User: The target is a NIPSNAP family protein from Chloroflexota.

Target sequence: MGGCGAARVTVRLDSAPPVWLYAPHRRQTKPDILGARPVIYDMRTYDIAVGQVPKYLEAVDKVGLKVREDHGIKLAGWYYTDIGTLNRVVHIWAYEDYAHYEKARAAFRSDPRWVNEYQPMTRGLILKQSTQMMNAAPFSPQP

Starting nanobody, numbered sequentially like the target: QVQLQESGGGLVQAGGSLRLSCAASGNNFSLNSYGWYRQAPGKEREFVAAIYMLGSTDYADSVKGRFTISRDNAKNTVYLQMNSLKPEDTAVYYCASQRGRYWGQGTQVTVSS

Predicted complex (target, then binder):
Amino acid sequence: MGGCGAARVTVRLDSAPPVWLYAPHRRQTKPDILGARPVIYDMRTYDIAVGQVPKYLEAVDKVGLKVREDHGIKLAGWYYTDIGTLNRVVHIWAYEDYAHYEKARAAFRSDPRWVNEYQPMTRGLILKQSTQMMNAAPFSPQP
Amino acid sequence: QVQLQESGGGLVQAGGSLRLSCAASGNNFSLNSYGWYRQAPGKEREFVAAIYMLGSTDYADSVKGRFTISRDNAKNTVYLQMNSLKPEDTAVYYCASQRGRYWGQGTQVTVSS
């Protein structure tokens, strides 16, 4: 018995929010080394307020994960530091391509659960953030 | 890995109460989220309640105000207190962890009229 067989993903919202983020270089030429569909990965690195990683994790678990999943964004990995630069989280998300990335990000950022539940839960917790858009090496596990 | 074992099901009259328990084994109980789901005959499994690592909760609309999920990190146990039971609450109740990655075997709850 796998997954949440009884639970249903019932939210399929597209609020058609504005896509004002990107310049004309939206698509990049990617090597199509073996004819595979190129999946791109958004690695997000956040510095969280000291001692607040548990609170951030709860917001992600309660609200953030499902909102992204409902909009077709797959989690590739979610990590927080134990040693080194503390209060840092790294989470990686897979998208089919840059067109999907643009559309899905606009959709989930306007989702009422994101705006009305997630953002208030995370307000003030993220002190610094960066993103890196990446390709997977052929031997990387697929999400 | 996480193993989950439900207990506390049974037969109860409408308006009555039951408390379900879910004993979890494995590391990191306090870091995980847990949920209760149920499946009535001929229906799909449906969400009932969830509890997250710091104690916040979610409930299905159909059980709000009647059911309470809780956790005891010292005992590695999750509970579902079910009050004001109705015949439509009759189902097999499943404990799950990590958003449904791991499931227990289920416990039958039957609410008679």

Expert: Every structure and binding effect described here is predicted by computation, not measured.

User: How would the nanobody edits Leu54 to Val and Arg101 to Lys change engagement with the target?

Expert: They weaken predicted engagement. Val54 keeps leucine's contacts with target Pro54, Lys55 and Glu58, and neither residue at 101 holds a steady contact. The pose shifts and binder Ser56 rearranges its hydrogen bonds, but the contacts don't clearly explain the loss.

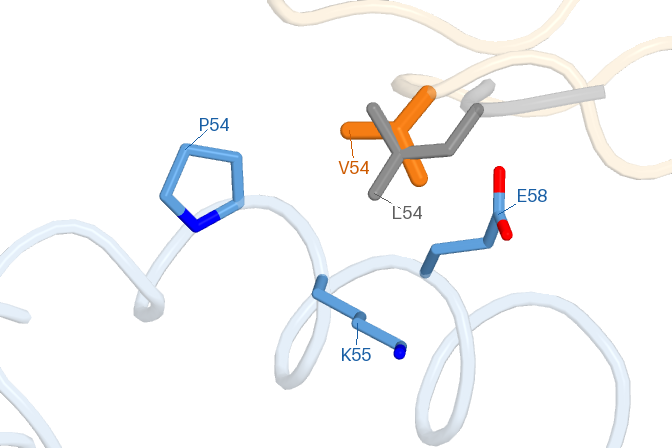
Leu54 to Val beside target Pro54, Lys55 and Glu58, with the old side chain gray, the new one orange and target residues blue. In every panel, a dashed line is a polar contact in that particular model; the text counts only contacts that most of the models share.

User: Do Tyr52 to Val, Arg99 to Lys and Gly100 to Ala hurt or help binding?

Expert: They hurt badly in the prediction, leaving no reliable pose. Tyr52 lies against target Glu58, Asp61 and Lys62, while Arg99 hydrogen-bonds to the Asp61 backbone and pairs with target Glu69. Valine covers less surface and lysine offers fewer hydrogen bonds, so either could be responsible, as could Ala100.

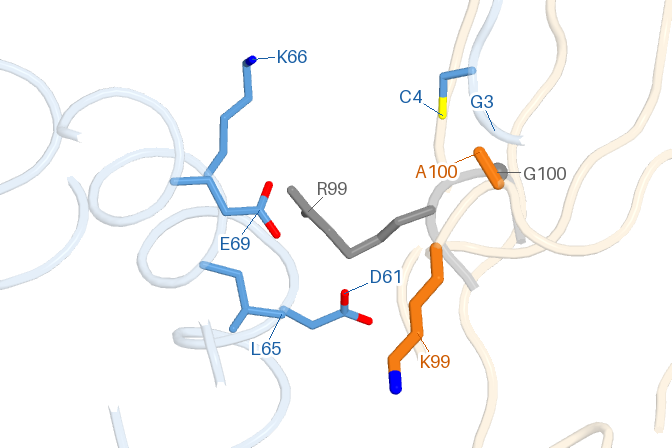
Arg99 to Lys and Gly100 to Ala, laid onto the earlier pose near target Cys4, Asp61, Leu65 and Glu69.

User: Choose one label for Leu31 to Phe with Leu54 to Val: beneficial, detrimental or neutral.

Expert: Neutral, as modelled. Leu31 only grazes target Tyr80, whereas Phe31, in a different pose, packs against target Pro54, Leu57 and Tyr80. Val54 retains the old contacts. The added packing brings no clear gain, so the starting design remains the running best.

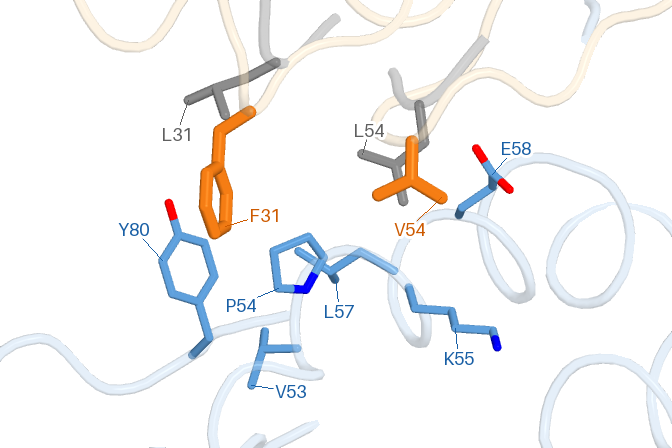
Leu31 to Phe and Leu54 to Val near target Pro54, Leu57, Glu58 and Tyr80.

User: Does a mutant with Met53 to Pro and Arg101 to Lys gain or lose affinity?

Expert: It loses much of its predicted affinity and has no dependable pose. Met53 rests on target Pro54 and Leu57, while Arg101 has no lasting contact. Proline shortens the side chain and constrains the backbone, but this pair can't show which edit matters.

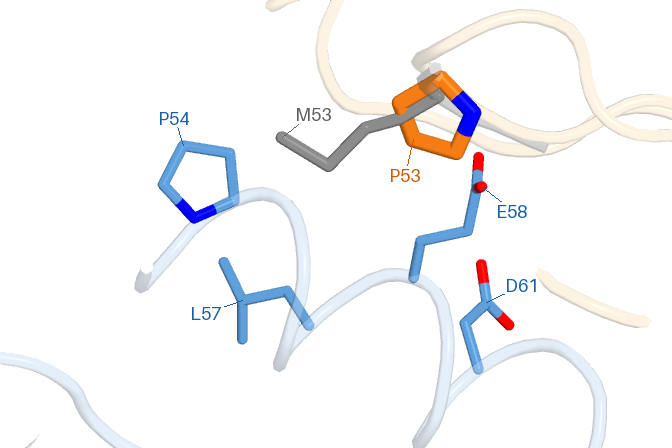
Met53 to Pro, laid onto the earlier pose near target Pro54, Leu57, Glu58 and Asp61.

User: If the running best acquires Ser33 to Leu, Ser56 to Trp and Gly100 to Thr, which way does binding move?

Expert: Sharply downward, most likely, with no credible pose predicted. Ser33 hydrogen-bonds to target Asp61, and Ser56 to target Glu58. Small hydroxyl side chains suit those carboxylates, and bulky replacements may break the bonds or crowd the interface.

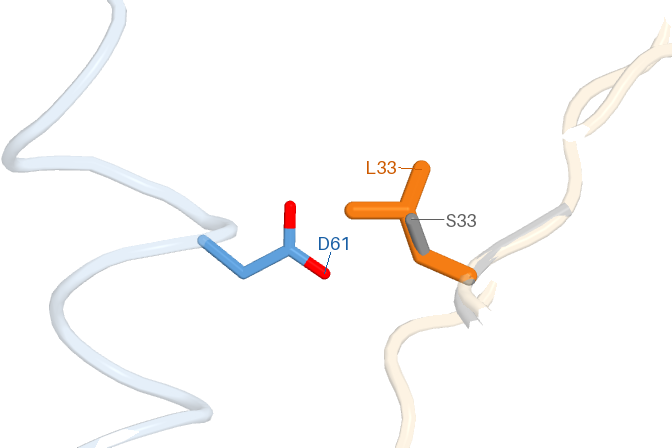
Ser33 to Leu, laid onto the earlier pose beside target Asp61.

User: Suppose Tyr52 to Met, Leu54 to Ile and Ser56 to Thr are present. Is this a poorer binder?

Expert: Yes, a far poorer one in the model, which finds no convincing pose. All the original residues touch target Glu58. The edits remove an aromatic ring and add branching close to the backbone, which together may spoil the fit of CDR2, the second binding loop.

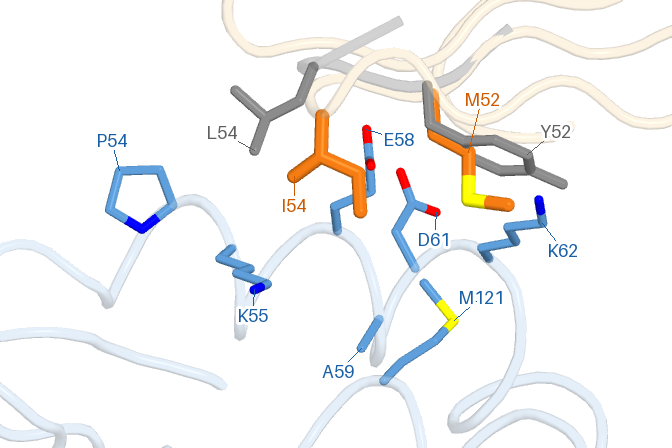
Tyr52 to Met and Leu54 to Ile, laid onto the earlier pose near target Pro54, Glu58, Asp61 and Lys62.

User: How would Ser30 to Ile, Leu31 to Phe and Leu54 to Val change engagement?

Expert: They strengthen predicted engagement, and this mutant becomes the running best. In a different pose, Ile30 packs on target Pro54, where serine had no steady contact. Phe31 meets target Val53, Pro54, Leu57 and Tyr80, and Val54 keeps leucine's contacts. The other two edits were neutral without Ile30, so it makes the difference here, probably by extending coverage of this hydrophobic patch.

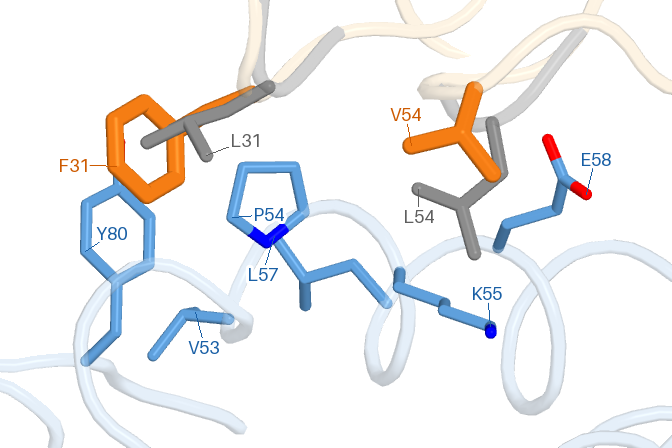
Leu31 to Phe and Leu54 to Val, with the old binder laid onto the new pose near target Val53, Pro54, Leu57 and Tyr80.

User: Do Ile30 to Phe and Phe31 to Asn hurt or help?

Expert: They hurt predicted binding severely. The pose changes, Phe30 loses isoleucine's hold on target Pro54, and Asn31 merely brushes target Tyr80. Small, polar asparagine seems ill suited to the patch, and the ring at 30 doesn't take over.

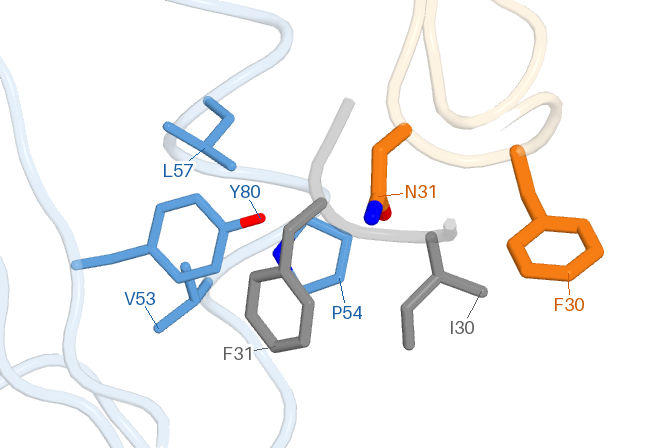
Ile30 to Phe and Phe31 to Asn near target Val53, Pro54, Leu57 and Tyr80.

User: Are Tyr34 to Trp, Tyr52 to Leu and Gly55 to Ile beneficial, detrimental or neutral?

Expert: Strongly detrimental by prediction, with no trustworthy pose. In the running best, Tyr34 grazes target Trp20, Tyr52 packs on Trp20 as well as its earlier partners, and Gly55 makes a backbone hydrogen bond to target Glu58. Losing the ring at 52 or glycine's flexibility could plausibly disrupt CDR2.

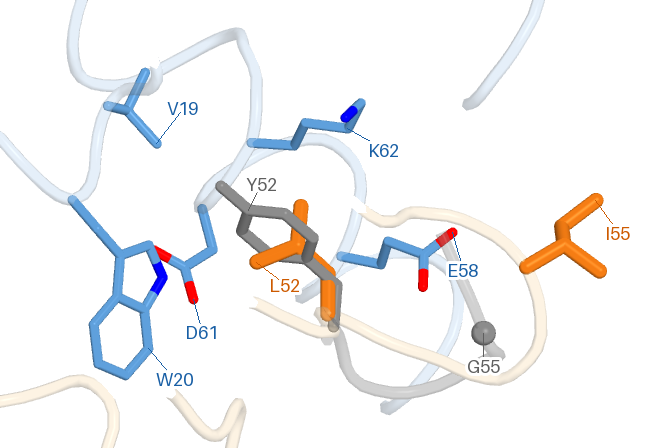
Tyr52 to Leu and Gly55 to Ile, laid onto the earlier pose near target Trp20, Glu58, Asp61 and Lys62.

User: Do Val54 to Leu, Asp58 to Phe and Arg99 to Phe gain or lose affinity?

Expert: They lose a great deal of computed affinity, and the pose becomes uncertain. Binder Asp58 forms a salt bridge with target Lys62, and Arg99 now forms one with target Asp61. Phenylalanine can make neither. That seems a likelier cause than restoring Leu54, which made the same contacts as valine.

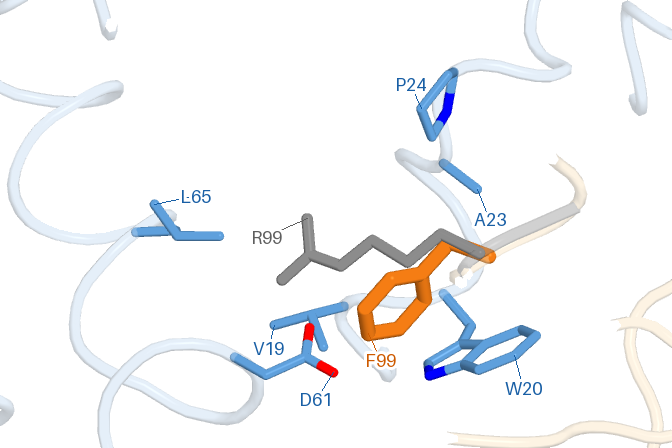
Arg99 to Phe, laid onto the earlier pose near target Val19, Trp20, Asp61 and Leu65.

User: With Ile30 to Ser, Met53 to Pro and Val54 to Thr, which way does binding move?

Expert: Steeply downward in the prediction, and no pose is well supported. All the replaced residues pack on target Pro54. Serine undoes a helpful edit and threonine brings a hydroxyl to a nonpolar contact, though their effects can't be separated from proline's.

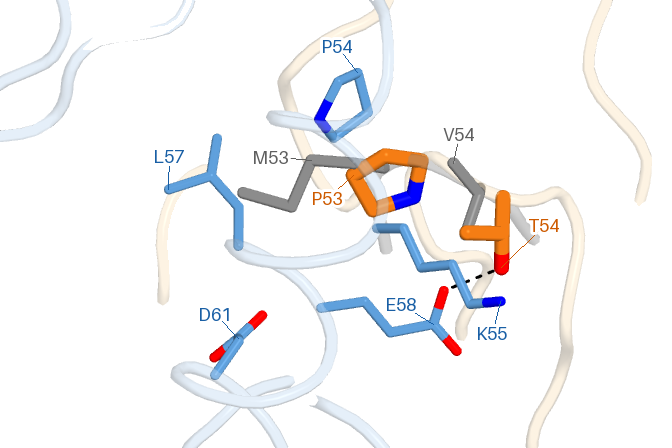
Met53 to Pro and Val54 to Thr near target Pro54, Lys55, Leu57 and Glu58.

User: Suppose Met53 to Pro and Gln98 to Gly are present. Is this a poorer binder?

Expert: No, it is predicted to be better, and both edits join the running best. The pose shifts. Pro53 keeps the packing on target Pro54 and Glu58, but gives up methionine's contacts with target Leu57 and Asp61 and its backbone bond to Glu58. Gly98 loses a faint contact with target Trp20. These losses don't explain a gain, so loop shape may matter. Pro53 appeared in two mutants that fared poorly, which suggests its effect depends on the accompanying residues.

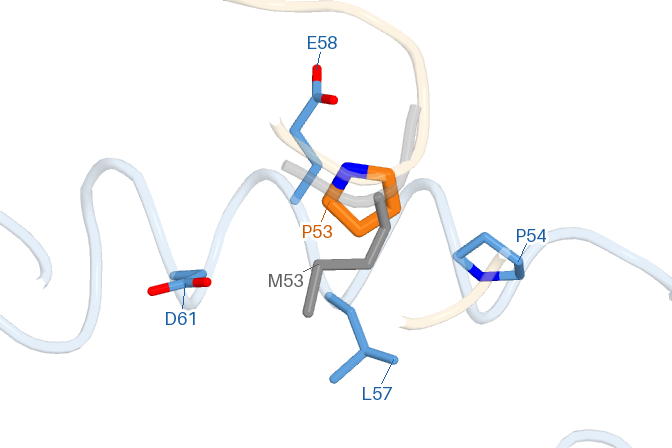
Met53 to Pro beside target Pro54, Leu57, Glu58 and Asp61.

User: How would Ser33 to Arg, Val54 to Lys and Gly55 to Lys change engagement?

Expert: They greatly weaken modelled engagement. Lys54 preserves valine's contacts, but Arg33 loses the hydrogen bond to target Asp61, and binder Lys55 loses the backbone bond to target Glu58. As the pose shifts, Ser56 also loses part of its hold on Glu58, and Arg99 leaves target Leu65. Opposite charge apparently can't replace the close fit of small residues.

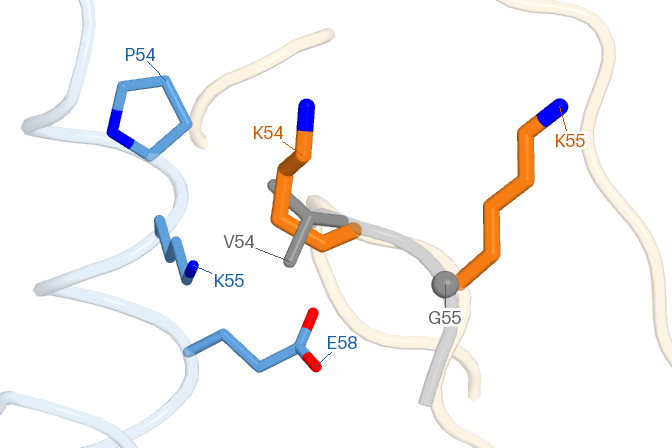
Val54 to Lys and Gly55 to Lys near target Pro54, Lys55 and Glu58.

User: Do Pro53 to Leu and Asp58 to Glu hurt or help?

Expert: They hurt considerably, by prediction. Leu53 adds packing on target Leu57 and a backbone bond to target Glu58, but the binder's new glutamate loses the salt bridge to target Lys62. In the shifted pose, binder Ser56 and Thr57 also release Lys62, and Ile30 leaves target Pro54. Side-chain length may matter as much as charge at 58.

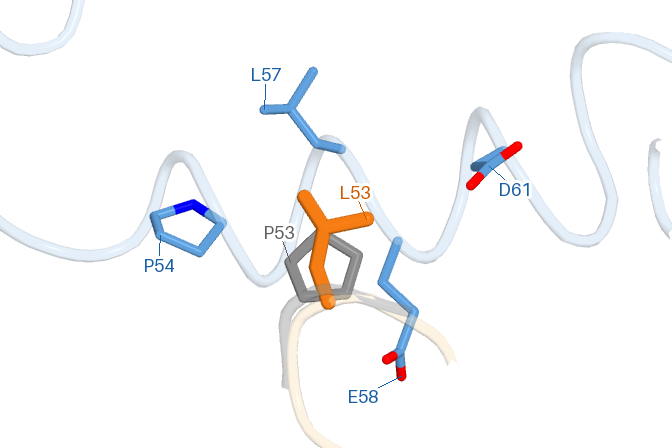
Pro53 to Leu beside target Pro54, Leu57, Glu58 and Asp61.

User: Which label fits Phe31 to Tyr, Tyr52 to Trp and Gly100 to Ser: beneficial, detrimental or neutral?

Expert: Heavily detrimental, as computed, with no reliable pose. Tyr52 now hydrogen-bonds to target Trp20, and tryptophan is larger and lacks its hydroxyl. Tyr31 adds a hydroxyl to a ring in a hydrophobic patch. Either could interfere, as could Ser100, although Gly100 hardly touches the target.

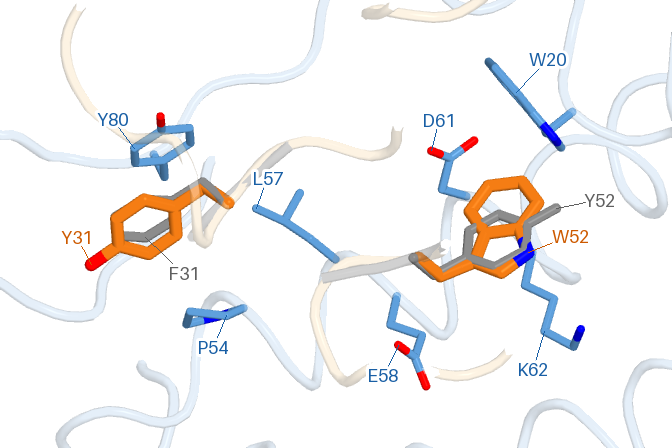
Phe31 to Tyr and Tyr52 to Trp, laid onto the earlier pose near target Trp20, Pro54, Glu58 and Tyr80.

User: Do Tyr34 to Leu, Ser56 to Thr and Gly100 to Ala gain or lose affinity?

Expert: They lose much predicted affinity. The pose shifts, and Thr56 keeps a hydrogen bond to target Glu58 but loses serine's backbone bond and packing there. Binder Thr57 loses its backbone bond to target Lys62, and Leu34 drops a light contact with target Trp20. Ala100 gains packing on target Tyr22, apparently too little to compensate.

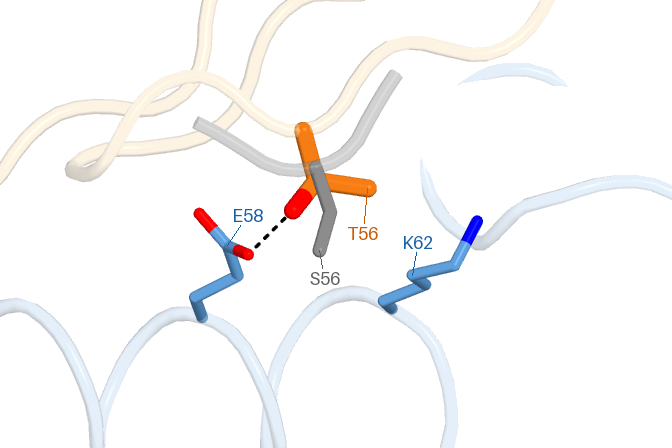
Ser56 to Thr beside target Glu58 and Lys62.

User: Which design is best overall?

Expert: The one carrying Ser30 to Ile, Leu31 to Phe, Met53 to Pro, Leu54 to Val and Gln98 to Gly. It is predicted to bind far better than the start, with a confidently modelled interface.

Its sequence: QVQLQESGGGLVQAGGSLRLSCAASGNNFIFNSYGWYRQAPGKEREFVAAIYPVGSTDYADSVKGRFTISRDNAKNTVYLQMNSLKPEDTAVYYCASGRGRYWGQGTQVTVSS

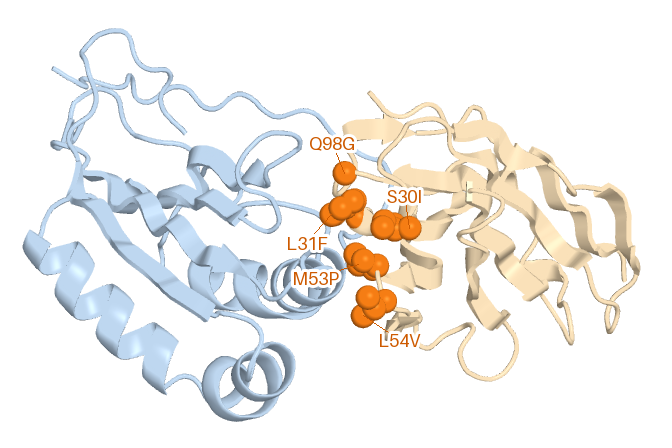
The final complex, with the target pale blue, the binder pale orange and side chains that differ from the start as orange spheres.

User: What does this target want from a binder?

Expert: The predictions favor hydrophobic cover for target Val53, Pro54, Leu57 and Tyr80, supplied by binder Ile30 and Phe31 together. They also favor a compact CDR2, with Pro53, Val54, Gly55 and Ser56 fitted around target Glu58, largely through backbone hydrogen bonds. Pro53 helps only in the mutant that also carries Gly98.

Target Asp61 pairs with the binder's small Ser33 and positive Arg99, and target Lys62 with its short, negative Asp58. Binder Tyr52 spans these helix residues and target Trp20, whose loop also meets framework Tyr37 and Phe47.

The predictions discourage replacing Tyr52, enlarging Ser33, Gly55, Ser56 or Gly100, making position 31 more polar, and disturbing the salt bridges. These warnings all come from combined edits, so each individual position remains uncertain.